# A helical minibinder at the tyrosine and acidic face of a DUF6892 protein

A tyrosine on one of the target's helices is the landmark of this site. Around it lie a methionine, a loop with two consecutive glycines, and many aspartates and glutamates. The target is a bacterial DUF6892 domain-containing protein, and the binder has 72 residues and meets it with two helices.

Target sequence: MFNFFKRKRNKRFNQESHDKVKENQTVSEKKLDLENDETKVDSGQILHFDHLNFKLTVIQVLMYDLQVLKPSFDIYTFADQYSEEEIDTESMEVIRPALEYFEALSIPKKYAEEVKEIYMDGGNEIYMNIIPQWDGEDETFDLNELSLSELQQFPNLKESTILSSNFDSVKEIFDAAGIEVELL

Starting binder sequence: QKRKKGRSARARRQAAEHKIIFEELKPLYLYRRAALKEARRQGNDALVEILKRQAREEFRQLKKRLRELFAQ

Modelled complex:
Amino acid sequence: MFNFFKRKRNKRFNQESHDKVKENQTVSEKKLDLENDETKVDSGQILHFDHLNFKLTVIQVLMYDLQVLKPSFDIYTFADQYSEEEIDTESMEVIRPALEYFEALSIPKKYAEEVKEIYMDGGNEIYMNIIPQWDGEDETFDLNELSLSELQQFPNLKESTILSSNFDSVKEIFDAAGIEVELL
Amino acid sequence: QKRKKGRSARARRQAAEHKIIFEELKPLYLYRRAALKEARRQGNDALVEILKRQAREEFRQLKKRLRELFAQ
């Protein structure tokens, strides 16, 4: 069976995400009195992600399937409130401010146990809120890279159905985590 | 100027309809998802292919509804 996804834009998408993450590496020399508050630094309260497309699958589960991660993002509401520029909600391209919102979203670690299944589908809400007119003909959201460490954060994740143009490589990582995976 | 208020009213209608579309589709989506998993568990390759084709058709219909939402 054939997915009609083409891969033309995937490279640029991933590159931009990495560039933004690196900007905040300047370190303050001032070790503050509150730095010794070990509970703040040691919280590990936020899930880590190495790959945005994997983070988007987790957001789909928590924000749209289970509706436990609030508030829910809706592109029309977001665009109406966004004052820095006019957002084209009829776009066939990635809406950058929406993507940046999800990239920056902090997901509390307490939700990790709620993720029991990942199911990628071109019709998932998360994708329609980033590219409202997406035709599904490319690899924009394909799960082609994944780290074992970001996957192992989810102790109750038992099975996944994914969109991927690099399935054999990604499957090895799911197998190492003991998670069943199928190609959609 | 009054254009900003007209735009906000349009945005609220679009957000409401966007949400309704996904709320209407969610039960059908979950049904097909469960059916696909069961067909795979049974090794029923023919049914798996039918369900995959249905999923692609449903995605095409979703895109059509979203385009019509913007055309209104």

All structures and binding effects described here are computed, with none measured at the bench. Each design makes one or two substitutions in the parent sequence, meaning the best binder found up to that point, and is compared with it.

## The acidic patch and the target's N terminus

Bearing the p.Phe22Ile and p.Lys26Glu substitutions, the binder is predicted to bind the target less strongly. In the parent, Phe22 on helix 1 rests against target Glu125 and Met128, while Lys26 forms salt bridges with target Asp65 and Glu125. The variant cannot be placed reliably, so its contacts are unknown. A glutamate facing two carboxylates would probably be repelled, but the lost ring may matter too.

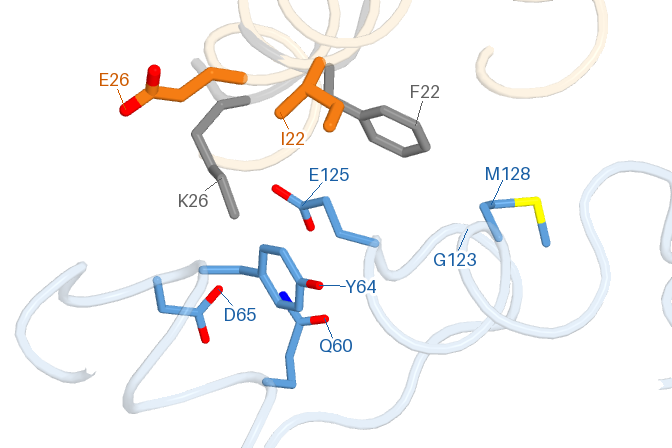
Substitutions p.Phe22Ile and p.Lys26Glu, overlaid on the parent's pose near target Asp65, Glu125 and Met128, with old side chains gray, new ones orange and target residues blue. Here and below, any dashes link polar atoms that lie close in one sampled model; some don't hold up in repeat predictions, and the text doesn't count them.

When p.Arg56Tyr is introduced, the modelled complex is weaker. Arg56 on helix 2 has no lasting partner, whereas the tyrosine touches target Phe2 and hydrogen-bonds to target Glu137. Elsewhere, binder Lys63 gains a backbone hydrogen bond and binder Tyr29 leaves target Tyr119. These contacts do not readily explain the decline, although removing a positive charge near an acidic surface could contribute.

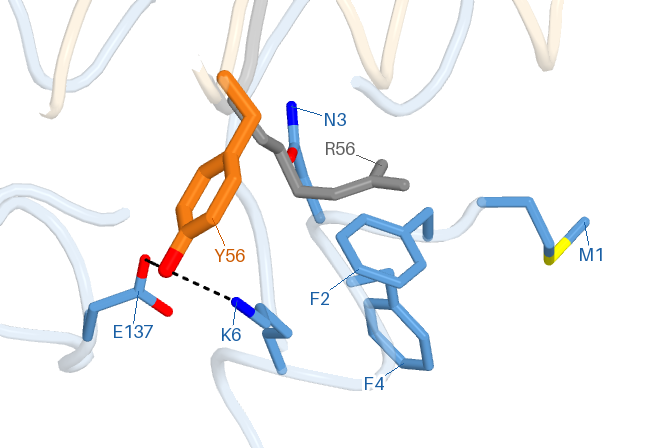
Substitution p.Arg56Tyr beside target Phe2 and Glu137.

## Helix 1 around target Tyr76

For p.His18Glu with p.Arg67Lys, the prediction is a large impairment. The parent's His18 hydrogen-bonds to target Asp74 and leans on target Tyr76, while its Arg67 only grazes target Gln133. No dependable pose emerges for the variant. An acid placed beside Asp74 is the likelier culprit, though the two substitutions are not tested apart.

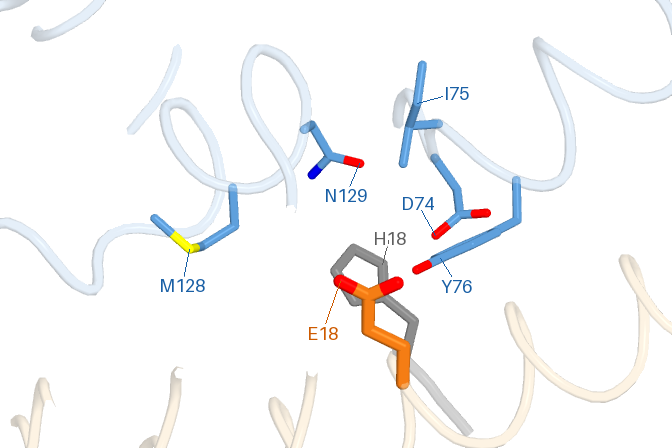
Substitution p.His18Glu, overlaid on the parent's pose near target Asp74, Tyr76 and Met128.

The predicted affinity of the p.His18Phe and p.Tyr29Phe variant comes out ahead of the parent's. Phe18 gives up the histidine's hydrogen bond but spans target Tyr76, Met128 and Asn129, a surface that plausibly suits a nonpolar ring. Phe29 loses the tyrosine's contacts with target Tyr119, Asp121 and Asn124 and just brushes target Gly123. Binder Arg40 also gains a salt bridge to target Glu182, and binder Leu69 reaches Tyr76. Neither substitution can take sole credit, and both enter the parent sequence.

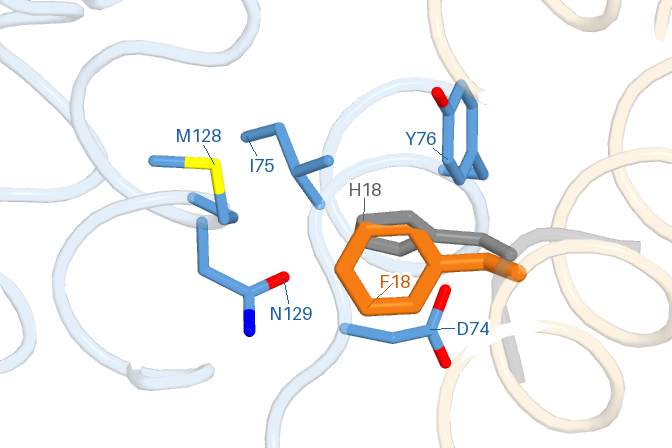
Substitution p.His18Phe among target Asp74, Tyr76, Met128 and Asn129.

With p.Ile20Leu, the binder is expected to bind more strongly. Neither side chain keeps up any contact with the target, and binder Arg40 actually loses a backbone hydrogen bond at the target's C terminus, so the contacts leave the gain unexplained. Leucine generally suits helices better than β-branched isoleucine and may steady helix 1. The substitution is carried forward.

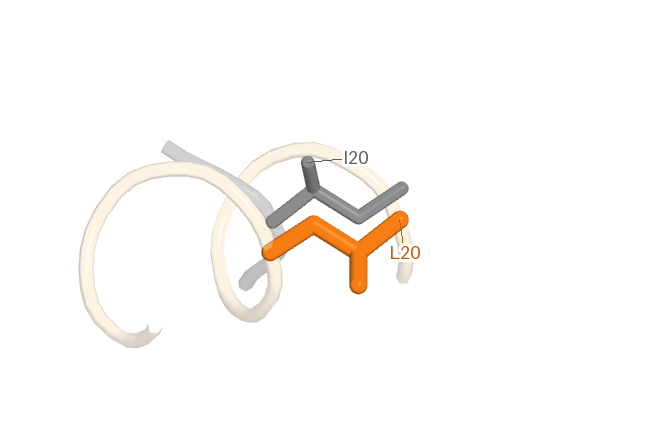
Substitution p.Ile20Leu, with no target residue near enough to draw.

Introducing p.Gln14Tyr makes the computed complex much weaker. Both side chains lie against target Tyr76, but with the tyrosine the binder moves. Its Arg40 loses target Glu182, Leu69 loses Tyr76, and Phe70 loses target Glu90. The bulkier ring probably cannot fit without displacing contacts on both helices.

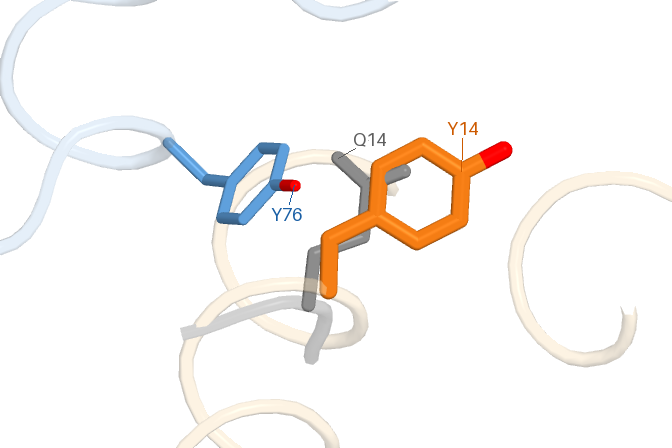
Substitution p.Gln14Tyr next to target Tyr76.

## Target Met128 and the neighbouring loops

On this target, p.Phe22Leu is a probable impairment, and a large one. Leucine keeps the contact with target Met128 but loses target Glu125, and the binder settles differently. Binder Phe18 leaves target Asn129, Leu62 leaves target Gly123, and the Arg40 salt bridge breaks, with new contacts from binder Ala15 and Lys52 failing to compensate. This single substitution suggests that the ring helps seat the whole binder.

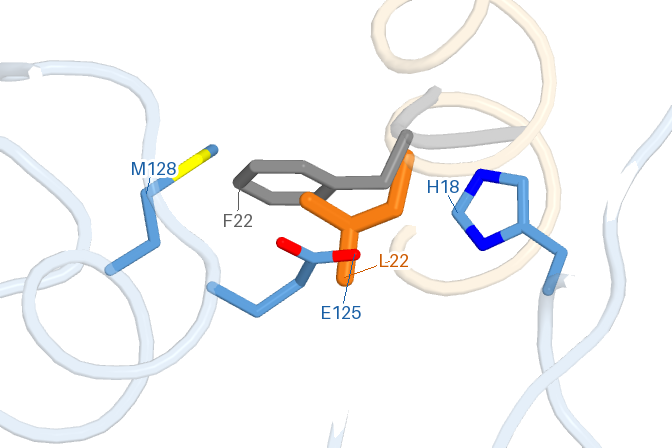
Substitution p.Phe22Leu near target Glu125 and Met128, with the parent laid onto the new pose.

Set against the parent sequence, the p.Ala15Met and p.Lys63His variant falls far behind in predicted affinity. Met15 presses on target Asp74 and Tyr76, which alanine only skims. His63 extends the lysine's contact with target Asp135 to Gln133 and Trp134, including a backbone hydrogen bond. However, binder Phe18 loses target Asn129, Leu62 loses target Met128, and Arg40 loses its salt bridge. Crowding at position 15 or the loss of charge at 63 could outweigh the added contacts.

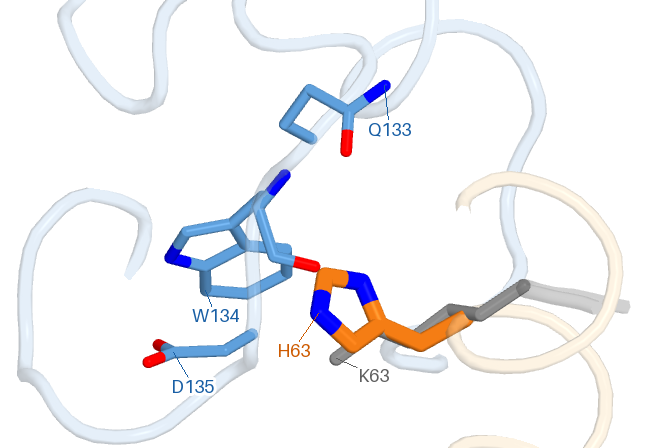
Substitution p.Lys63His beside target Gln133, Trp134 and Asp135.

Bearing p.Gln14Glu and p.Phe22Trp, the binder is predicted to bind far less strongly. Glu14 still meets target Tyr76 but brings negative charge to an acidic region. Trp22 hydrogen-bonds to target Glu125 while abandoning Met128. The pose changes, and binder Phe59 and Leu62 lose target Gly136 and Gly123, respectively. The indole may be too large, although its effect cannot be separated from the glutamate's.

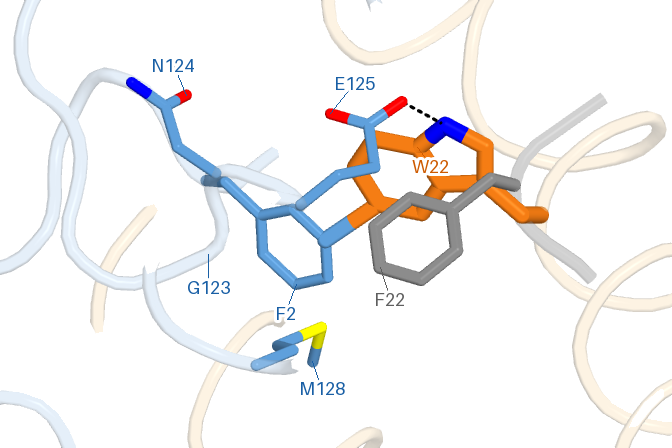
Substitution p.Phe22Trp near target Gly123, Glu125 and Met128.

When p.Ala15Met is combined with p.Phe70Lys, the modelled complex is again much weaker. Met15 now touches only target Asp74. Phe70 on helix 2 covers target Tyr76, Glu90, Pro132 and Gln133, and the lysine retains just Glu90 and Gln133. A flexible chain is probably a poor substitute for a flat ring against tyrosine and proline. Both Met15 designs also separate binder Leu62 from target Met128, so the methionine remains a suspect.

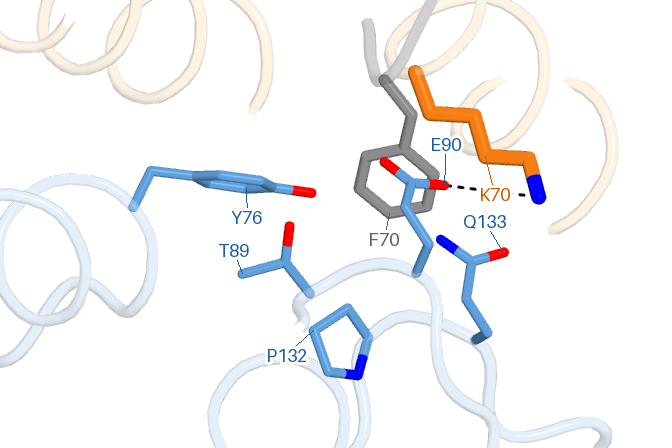
Substitution p.Phe70Lys among target Tyr76, Glu90, Pro132 and Gln133.

The computed verdict on p.Phe22Leu with p.Lys26Arg is a severe impairment. Arg26 preserves the salt bridges to target Asp65 and Glu125 and adds a hydrogen bond to the backbone of target Tyr64. Leu22 loses target Met128, as does binder Leu66, and the binder shifts. Since Leu22 alone is already costly, this says little about arginine except that it brings no rescue.

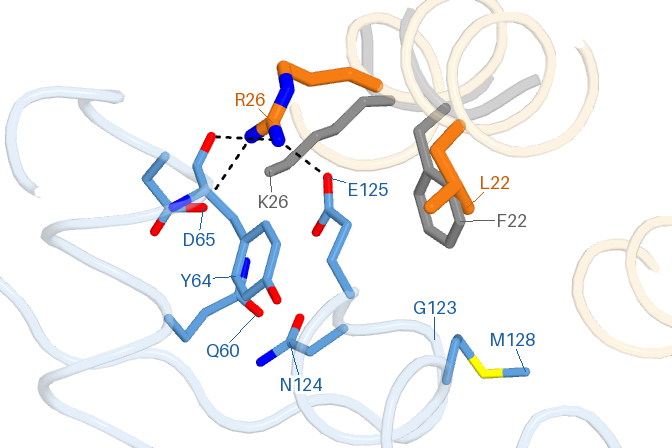
Substitutions p.Lys26Arg and p.Phe22Leu near target Tyr64, Asp65, Glu125 and Met128.

The expected affinity of the p.Phe22Tyr and p.Arg40Gln variant comes out about even with the parent's. Tyr22 stays against target Glu125 and hydrogen-bonds to the backbone of target Gly123, though it loses Met128 and the pose moves. Gln40 trades the salt bridge with target Glu182 for a glancing contact. A six-membered aromatic ring seems acceptable at 22, but a gain from one substitution could mask a loss from the other. The parent sequence is retained.

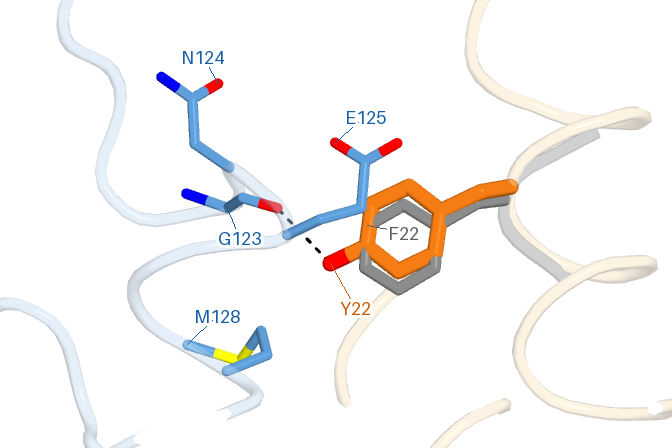
Substitution p.Phe22Tyr beside target Gly123, Glu125 and Met128.

## From target Asp80 to the glycine loop

Carrying p.Ala11Asn, the binder is predicted to bind less strongly. Ala11, early in helix 1, sits against target Asp80, while asparagine makes only faint contact with target Tyr76, Ala79, Asp80 and Thr89. The binder shifts, and its Arg32 loses a salt bridge to target Asp121. A polar amide that finds no hydrogen bond probably suits this partly nonpolar spot poorly.

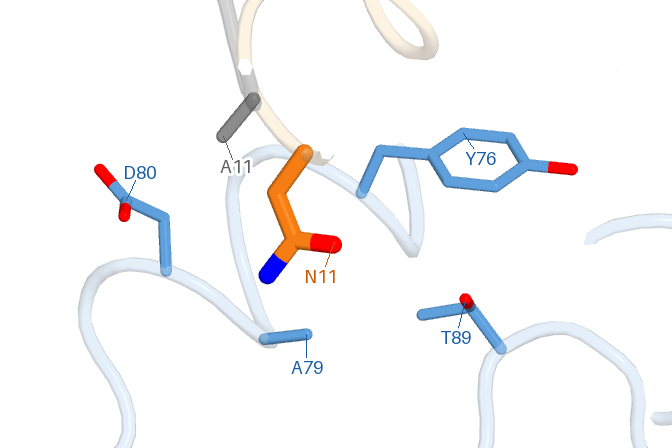
Substitution p.Ala11Asn among target Tyr76, Ala79, Asp80 and Thr89.

With p.Ala11Ile and p.Phe59Leu introduced, the computed complex is far weaker. Ile11 touches target Tyr76 instead of Asp80. Phe59 on helix 2 lies across target Gly122, Gly123, Asp135 and Gly136, of which leucine keeps only Gly122. Binder Arg32, Leu62 and Leu69 lose contacts too. Glycines expose flat backbone that a ring can cover well, so the loss of Phe59 is a plausible cause, though isoleucine may share the blame.

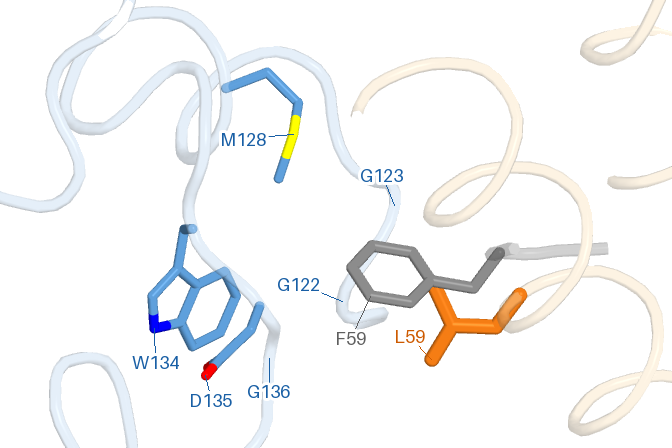
Substitution p.Phe59Leu near target Gly122, Gly123, Asp135 and Gly136.

Pairing p.Ala9Glu with p.Phe22Leu gives a large predicted impairment. Position 9 has no stable contact before or after. Leu22 holds target Met128 but not Glu125, the pose moves, and binder Arg32 and Arg40 lose their salt bridges. The result resembles that of Leu22 alone, leaving the glutamate's effect unknown.

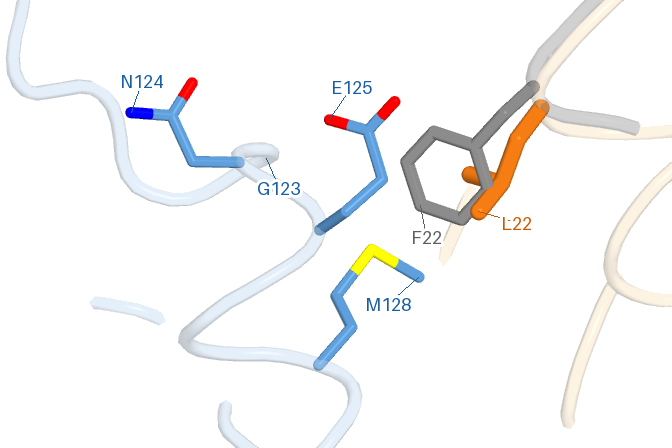
Substitution p.Phe22Leu, from the design with p.Ala9Glu, near target Glu125 and Met128.

In predicted affinity, the p.Ala11Leu variant comes out ahead of the parent sequence. Leucine keeps the contact with target Asp80 and adds Tyr76 and Ala79. Nearby, binder Arg7 gains a salt bridge with target Glu86 and a hydrogen bond to the backbone of target Ile87. Leucine appears to fill this spot in a way that neither polar asparagine nor β-branched isoleucine does. It joins the parent sequence.

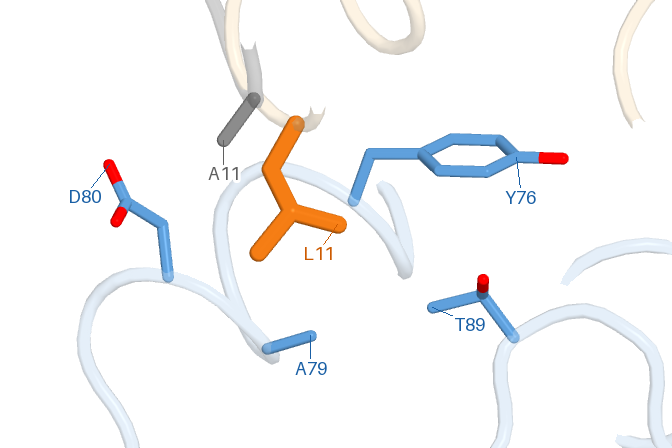
Substitution p.Ala11Leu among target Tyr76, Ala79, Asp80 and Thr89.

Bearing p.Phe22Leu in this new background, the binder is expected to bind much less strongly. Leu22 touches target Glu125 but misses Met128, the binder shifts, and its Phe18 loses target Asp74 and Asn129. The added contacts at position 11 apparently cannot make up for the missing ring.

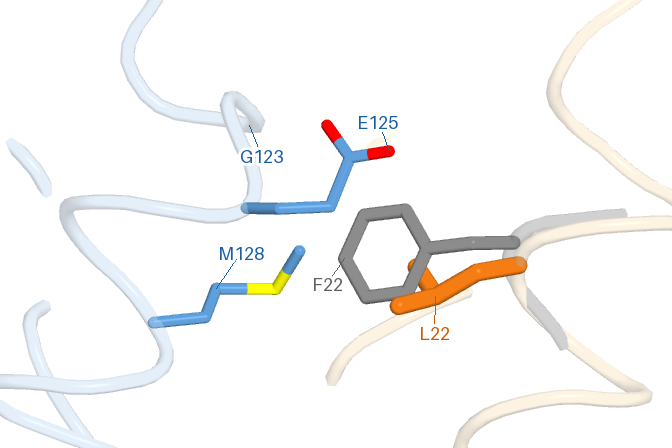
Substitution p.Phe22Leu in the Leu11 background, near target Gly123, Glu125 and Met128.

## The interface as a whole

The best design carries p.Ala11Leu, p.His18Phe, p.Ile20Leu and p.Tyr29Phe. It is predicted to bind far better than the starting sequence, and its interface is modelled with confidence.

Final binder sequence: QKRKKGRSARLRRQAAEFKLIFEELKPLFLYRRAALKEARRQGNDALVEILKRQAREEFRQLKKRLRELFAQ

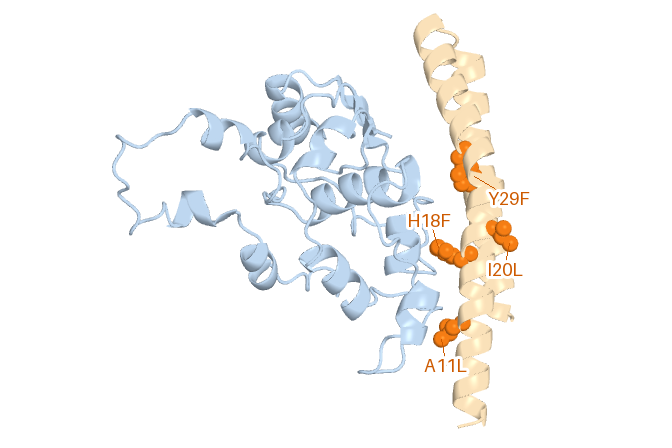
The final complex, with the target pale blue, the binder pale orange and side chains that differ from the start as orange spheres.

The predictions favor a nonpolar core built on aromatic rings. Binder Phe18 spans target Tyr76 and Met128, Phe22 rests on target Glu125 and Met128, Phe59 covers the target's glycines, and Phe70 meets target Pro132. The evidence is firmest at position 22, where leucine repeatedly fares much worse and tyrosine may be tolerated. Support for the other rings comes from paired substitutions. Leucine is favored at 11, against target Tyr76 and Ala79, and at 20, away from the target, while binder leucines 62, 66 and 69 complete the core.

Around this core, the modelled interface answers the target's acids with positive charge. Binder Arg7 pairs with Glu86, Arg12 with Asp80, Lys26 with Asp65 and Glu125, Arg32 and Arg33 with Asp121, Lys37 with Glu117 and Glu159, and Arg40 with Glu182.

The predictions argue against asparagine at binder position 11, leucine at 22, and tyrosine at 14 or 56. Less directly, they discourage glutamate at 14, 18 or 26, methionine at 15, tryptophan at 22, and removing the rings at 59 or 70. Above all, they favor side chains that fill their own spot while leaving both helices seated on the target.